Designing a minibinder for a YopX protein domain

How can one small protein cover exposed nonpolar groups while also satisfying the charges and hydrogen-bonding groups beside them? That is the problem at this site on the YopX protein domain-containing protein from Bacillales, where loops bearing phenylalanine, proline and leucine adjoin strands that display arginines and acidic side chains.

The target sequence is: MIRKGRFALWSDREFELVSYQRQYYLQSDDSLDLKNDFQKMNGNGKIFVKQVSLKDLEDAYEIIPFAMIEGYRFAVEGFNEKSGKVTLVTNNPFVKEKMDVRPYGKFEYIVELPLGEIEVEEDRVPILGFEGLYP

The starting design, a helical minibinder of 72 residues, is: GAEEELEEAINIIIELLEESGGDPEDVRIDLEQLEEMAEEIIENTDDHDESQDLHSALQRFLLGIRAWLAAQ

Predicted structure:
């Protein structure tokens, strides 16, 4: 499974970190988290949320999945389970000097490769405003 | 808005990178310029969700170019 997006560590567990109207929420798909002051979201989904501030968190980060292809870094945009192919995107203009890539919008380039031909890695980047709590 | 300002700043930097022919020292200077422009844009953005999205977009771009620089 390819991880992408914002996450937080709370009570030694990792959760998706979402924001809405200047508030942060931990998101869980586990009903046992009702014991931890999570509340069920409206609708028919099994989504539970807990409002938090950044200072309540042990850690917070964005996961940016990427792959190195021919020495170039590509961000993983998505994975198509039916085709088995990963969509890879970069905005590095030098890539076209050494790779056969297609333009994607104004300043990006795209390629699709089978998942088995690439090694997906993860970068962690700080959430703006959090970094000062836990160096 | 601020999203459009950052996109314009990145586009300007991409054009400079293409014009310079990819000399590593010129690329480093261009990235420093982008970071200064982006920090100002992000600091002046009142919406927390928007400022986080801007920060994420900046980091994605920098990670890509810095990986290329390290290989030069």
């Amino acid at each position: 499974m390819i991880r992408k997006g914002r996450f937080a560590l709370w009570s030694d567990r990792e959760f998706e970190l979402v924001s809405y109207q200047r508030q942060y929420y931990l998101q869980s798909d586990d009903s046992l988290d009702l014991k931890n002051d999570f509340q069920k979201m409206n609708g028919n989904g099994k989504i539970f949320v807990k409002q938090v501030s950044l200072k309540d968190l042990e850690d917070a980060y964005e996961i940016i999945p990427f792959a190195m292809i021919e020495g170039y870094r590509f961000a993983v945009e998505g994975f198509n389970e039916k085709s088995g192919k990963v969509t890879l995107v970069t905005n590095n203009p030098f890539v076209k000097e050494k790779m056969d890539v297609r333009p994607y919008g104004k300043f990006e380039y795209i390629v699709e490769l089978p998942l088995g031909e690439i090694e997906v890695e993860e970068d962690r980047v700080p959430i703006l405003g959090f970094e000062g709590l836990y160096p | 808005g601020a999203e459009e300002e950052l996109e314009e700043a990145i586009n300007i930097i991409i054009e400079l990178l293409e014009e310079s022919g990819g000399d590593p020292e010129d690329v480093r200077i261009d990235l420093e310029q982008l970071e200064e422009m982006a920090e100002e844009i992000i600091e002046n953005t009142d919406d927390h969700d928007e400022s986080q999205d801007l920060h994420s977009a900046l980091q994605r771009f920098l990670l890509g170019i810095r990986a290329w620089l390290a290989a030069q």

The binder's first helix rests on target loop residues Pro93, Phe94 and Phe107, while its third helix crosses the strands, meeting target Arg6, Glu62 and Arg73. All structures and changes in binding described here are computed, not measured. Each round mutates the best design so far and is compared with it.

What happens with Glu18Asp/Arg60Asn, which shortens one side chain in the first helix and another in the third? Computed binding goes down sharply. Binder Glu18 lies against target Pro93, while binder Arg60 touches target Ala75 and forms salt bridges with Glu77 and Glu108. The variant cannot be placed reliably on the target. Losing those charge pairs is a plausible cause, but the two mutations cannot be judged separately.

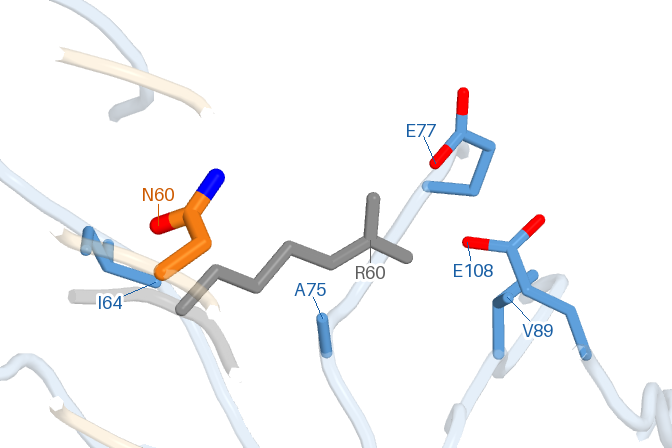
Arg60Asn laid onto the earlier design's pose, with the old side chain gray, the new one orange, and target residues including Ala75, Glu77 and Glu108 blue. Dashes in these pictures mark polar contacts in a single prediction; the text follows the consensus of the predictions, so the two can differ.

How does Leu63Arg, in the third helix, fare? It is strongly disfavored by the calculation. The leucine sits against target Arg73 and Asp123, and its replacement leaves no dependable model of the complex. An arginine might pair with the aspartate, but it would probably also bring two positive charges together.

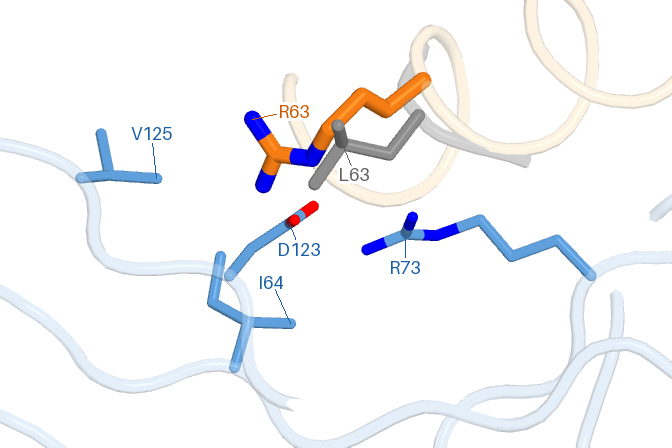
Leu63Arg with target Ile64, Arg73, Asp123 and Val125.

What about Asp49Glu, which keeps the charge near the start of the third helix? The variant is a much poorer predicted binder. The aspartate hydrogen-bonds to target Ser19, whereas with glutamate the binder's placement becomes uncertain. One extra methylene may push the carboxylate somewhere it does not fit.

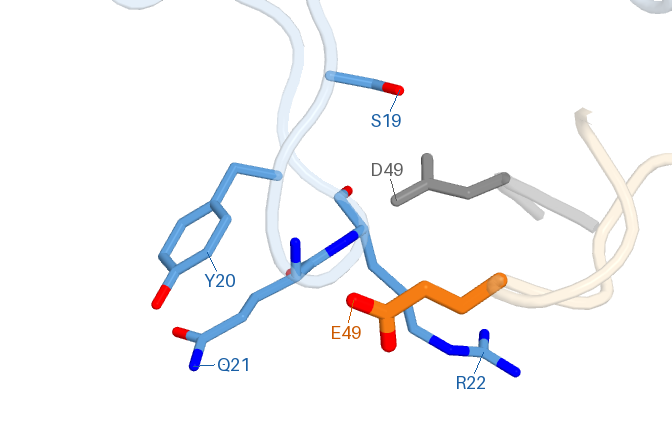
Asp49Glu laid onto the earlier design's pose, with target Ser19, Tyr20, Gln21 and Arg22.

What does removing a hydroxyl from the third helix with Ser51Ala do? Computed binding goes up substantially, and the mutation is carried forward. Both side chains only graze target Leu128, and a new contact between binder His55 and target Glu131 hardly explains so large an effect. Alanine favors helices more than serine does, so it may steady this part of the binder.

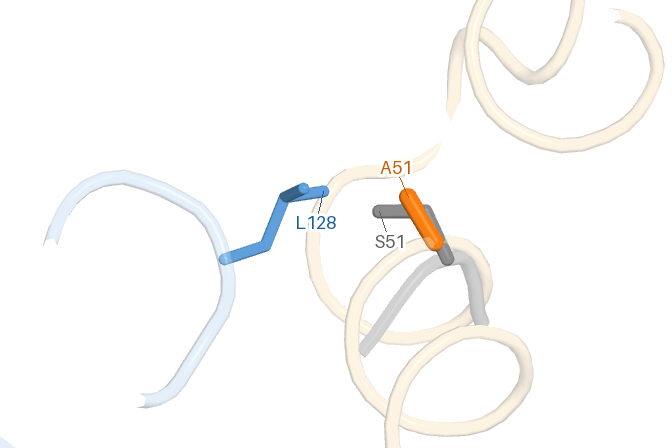
Ser51Ala beside target Leu128.

With Ala51 in the binder, what is the effect of Asn11Glu in the first helix? It underperforms in silico. Both side chains lean on target Phe107. Elsewhere, binder Gln52 gains a hydrogen bond to target Tyr24, and binder His55 parts from target Glu131. The new charge has no partner in this model, which may account for the cost.

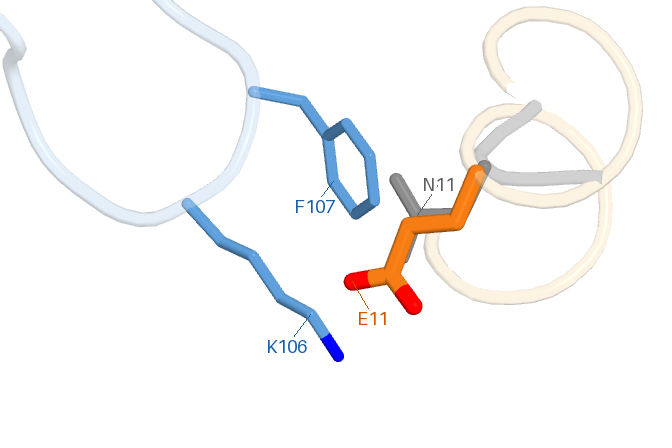
Asn11Glu with target Lys106 and Phe107.

How does the third helix take Asp53Glu? The calculation disfavors it heavily. The aspartate forms a salt bridge with target Arg6, but the glutamate finds no lasting contact, and the backbone hydrogen bond between binder Gln52 and that arginine also disappears. The pairing seems to depend on side-chain length as well as charge.

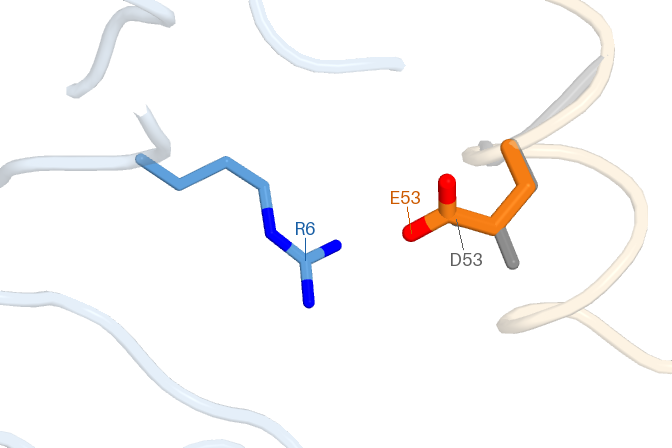
Asp53Glu beside target Arg6.

What if the neighboring amide becomes an acid, as in Gln52Glu? Computed binding drops steeply. The glutamine nestles against target Ile127 and Leu128, with backbone-mediated hydrogen bonds to Arg6 and Leu128. Glutamate loses both bonds, instead hydrogen-bonding to target Tyr24 and forming a salt bridge with Arg6, while binder Asp53 loses its own bridge. Glutamate lacks the amide's hydrogen-bond donor, and the two acids may compete for one arginine.

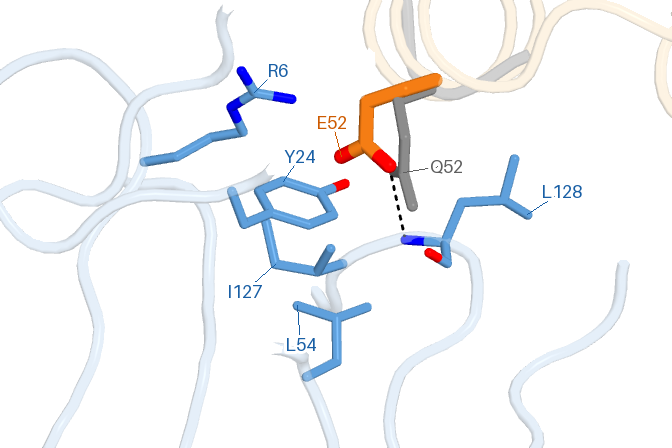
Gln52Glu with target Arg6, Tyr24, Ile127 and Leu128.

What comes of trading a ring for a charge in the third helix with Phe61Arg? The result is a poorer predicted binder. The phenylalanine rests on target Asn91, while the arginine makes a backbone hydrogen bond with it and a salt bridge with target Glu108. However, binder Ile65 and Trp68 lose contact with target Asn92, and the tryptophan also leaves target Tyr72. The lost packing appears to outweigh the polar gains.

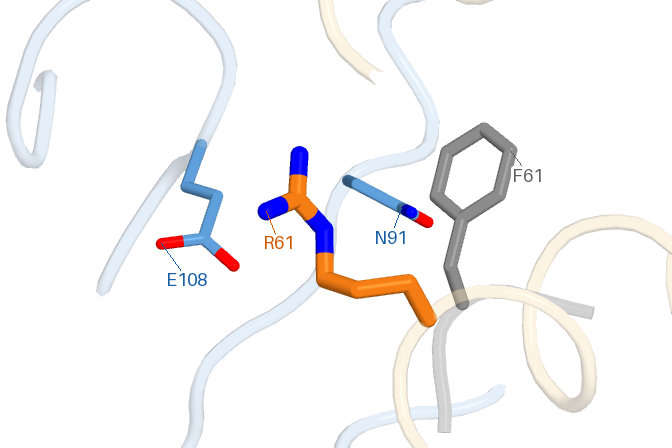
Phe61Arg with target Asn91 and Glu108.

How does Ser56Tyr, midway along the third helix, compare? It is disfavored by the calculation. The serine hydrogen-bonds to target Glu62, and the tyrosine exchanges that bond for packing against target Glu62 and Ile64. Binder His55 also loses touch with target Ile127 and Glu131, suggesting that the bulky ring shifts the helix.

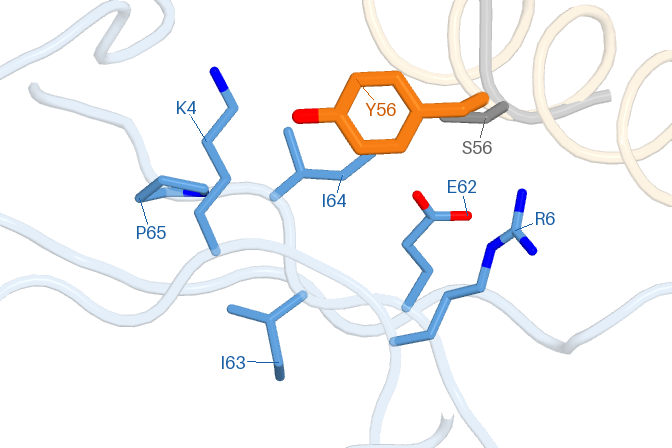
Ser56Tyr with target residues including Arg6, Glu62 and Ile64.

What does Ile65Met, an exchange of nonpolar side chains in the same helix, bring? Computed binding goes down. Methionine keeps the isoleucine's contact with target Asn92 and also reaches Phe94, but binder Ile42 and His55 lose their respective contacts with target Leu128 and Ile127. The extra reach may come at the expense of the fit across the site.

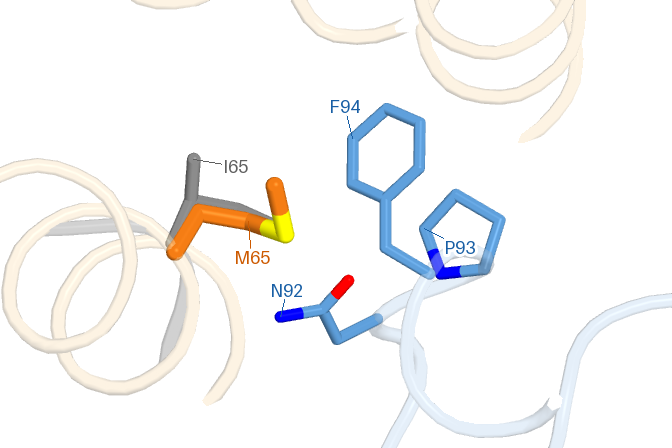
Ile65Met with target Asn92, Pro93 and Phe94.

What follows from Gly22Leu/Phe61Trp, which enlarges residues in a binder loop and the third helix? Computed binding is about unchanged, and the pair is not kept. The glycine scarcely reaches target Phe94, whereas leucine covers both Pro93 and Phe94. Tryptophan replaces packing on target Asn91 with a backbone hydrogen bond. Meanwhile, binder Leu17 moves from target Phe94 to Phe107, so contacts may simply be redistributed.

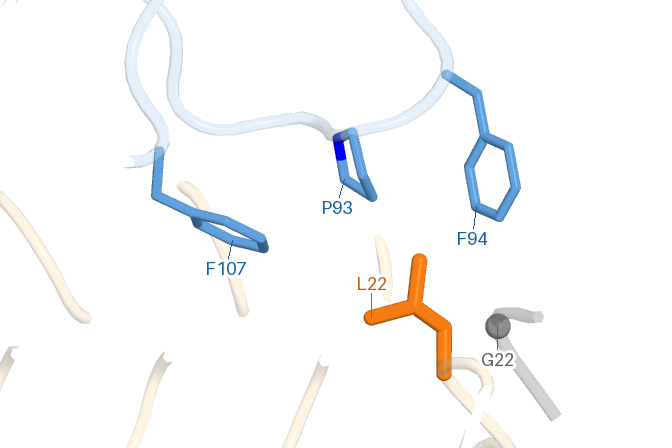
Gly22Leu with target Pro93, Phe94 and Phe107.

How does a polar but uncharged residue do in the third helix, with Leu63Gln? It underperforms badly in silico. Leucine's packing on target Arg73 and Asp123 gives way to a complex that cannot be modelled with confidence. Since arginine also fares poorly here, the likely requirement is a compact nonpolar side chain, even between charged neighbors.

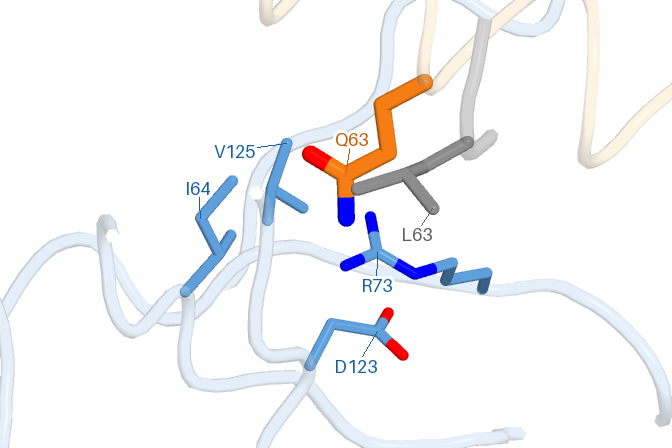
Leu63Gln laid onto the earlier design's pose, with target Ile64, Arg73, Asp123 and Val125.

What happens when Ile14Ala trims the first helix? The variant is a far poorer predicted binder. Isoleucine spans target Pro93 and Phe107, but alanine reaches only Phe107, and binder Leu17 comes away from target Phe94. A methyl group is probably too small to fill this hydrophobic patch.

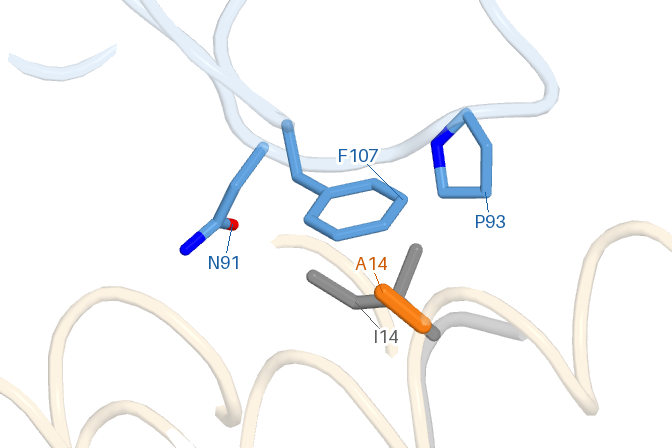
Ile14Ala with target Asn91, Pro93 and Phe107.

What about adding an acid to the third helix with Gly64Asp? It outperforms the best design so far in silico and is kept. The glycine makes only glancing contact with target Arg73 and Asn92. Aspartate forms a salt bridge with Arg73, touches target Thr90 and hydrogen-bonds to both the backbone and side chain of Asn91, apparently filling a vacant polar site. Binder Glu7 also gains a salt bridge with target Lys106, although some packing on target Ile127 and Glu131 is lost.

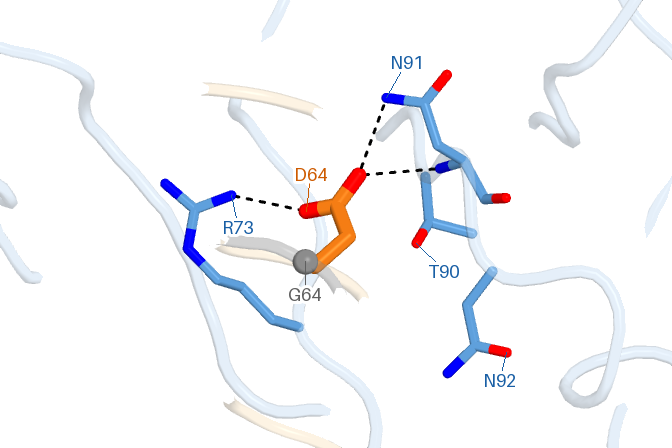
Gly64Asp with target Arg73, Thr90, Asn91 and Asn92.

How does Asn11Glu fare now that the binder carries both Ala51 and Asp64? Computed binding stays roughly level, and the asparagine is retained. The contact with target Phe107 persists, and this time the glutamate also pairs with target Lys106. That salt bridge may offset the cost seen in the earlier round, a reminder that a mutation's effect depends on its surroundings.

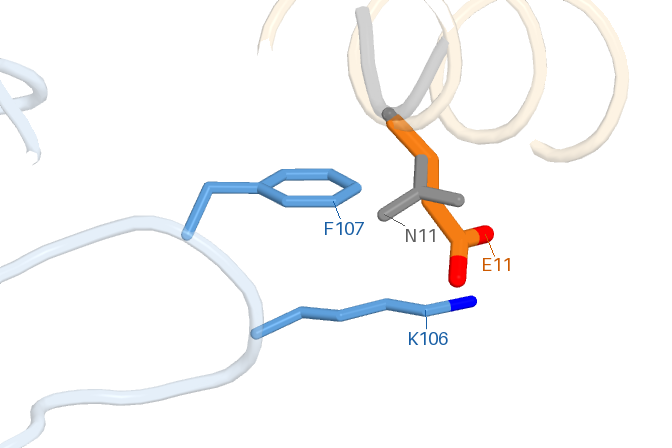
Asn11Glu beside target Lys106 and Phe107.

What does Asp49Ser do at the start of the third helix? The calculation has no clear preference, so aspartate stays. Serine gives up the hydrogen bond to target Ser19 and hardly reaches that residue. The bond therefore looks dispensable, and the earlier trouble with glutamate more likely comes from its length.

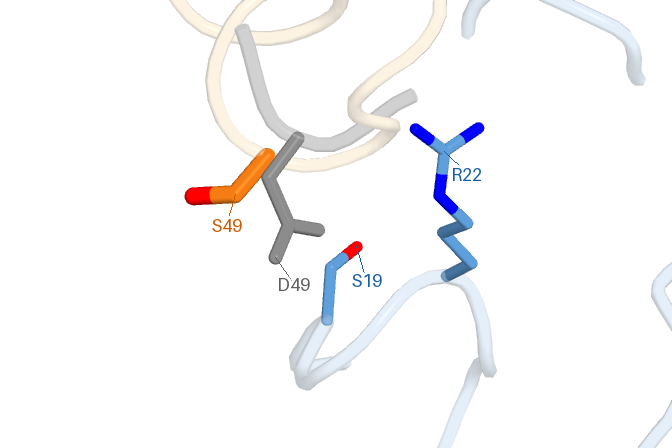
Asp49Ser with target Ser19 and Arg22.

What is the effect of an aromatic ring in the first helix, with Leu17Tyr? It gives a poorer predicted binder. Leucine lies against target Phe94, and tyrosine adds contact with Pro93 and a hydrogen bond to Asn92. Yet binder Ile14 and Glu18 both lose target Pro93, and the glutamate's salt bridge to target Lys96 breaks. The ring seems to crowd out its neighbors.

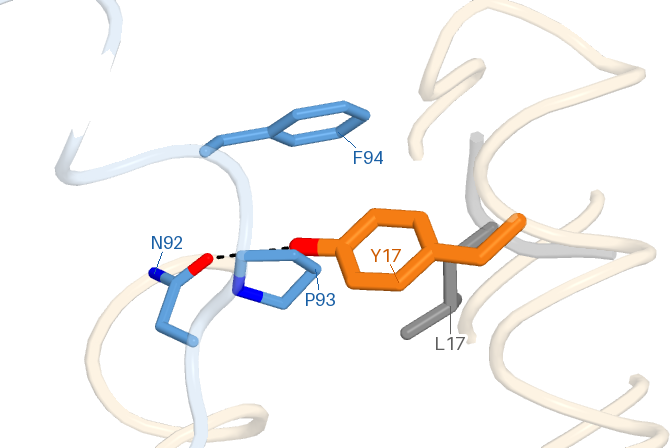
Leu17Tyr with target Asn92, Pro93 and Phe94.

How does Glu18Ile/His48Pro, in the first helix and at the start of the third, turn out? The pair is favored by the calculation and is kept. Isoleucine stays on target Pro93 without the glutamate's bridge to Lys96. Proline stays on target Arg22, giving up the histidine's hydrogen bond to its backbone and contact with Tyr24. Binder Gln52 and His55 regain target Ile127. A nonpolar residue may suit Pro93 better, and proline often fits the start of a helix, but neither mutation can be credited alone.

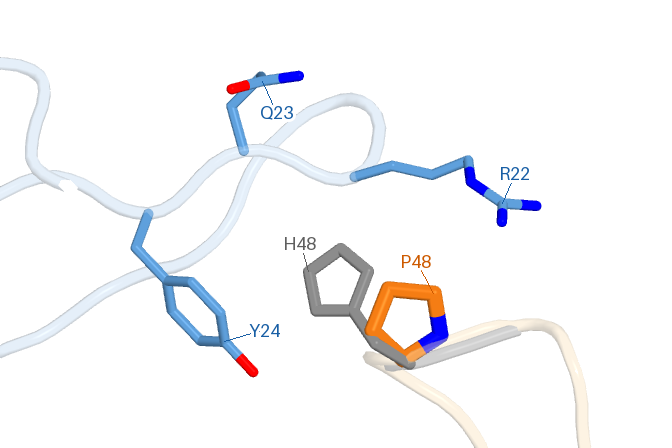
His48Pro with target Arg22, Gln23 and Tyr24.

The best design overall carries Glu18Ile/His48Pro/Ser51Ala/Gly64Asp and is a far better predicted binder than the start, with a confidently modelled interface. Its sequence is: GAEEELEEAINIIIELLIESGGDPEDVRIDLEQLEEMAEEIIENTDDPDEAQDLHSALQRFLLDIRAWLAAQ

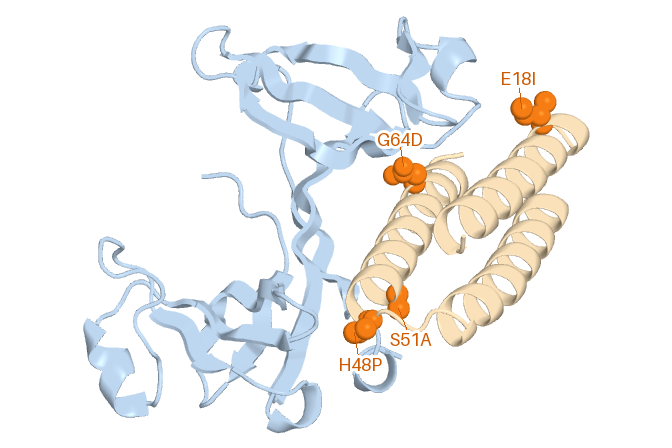
The whole final complex, with the target pale blue, the binder pale orange and the side chains that differ from the start as orange spheres.

What, then, does this target want from a binder? On the first helix, the predictions favor sizeable aliphatic side chains, Ile14 and Leu17, over target Pro93, Phe94 and Phe107. On the third, they favor closely fitted polar groups: the Gln52 amide at the backbone of target Leu128, the small Ser56 hydroxyl at target Glu62, and the short acids Asp53 and Asp64 at target Arg6 and Arg73, respectively. Around these, they prefer nonpolar Ala51, Leu63 and Ile65 in the binder, an aromatic residue at position 61, and Ile18 with Pro48 as a pair. Binder Arg60, which ends up paired with target Glu62, seems worth keeping, though it is never varied alone.

The predictions argue against lengthening the binder's acids at 49 and 53, putting an acid at 52, making 63 polar, shrinking 14, or placing tyrosine at 17 or 56. Throughout, they favor a good fit across the whole interface over a new contact that displaces existing ones.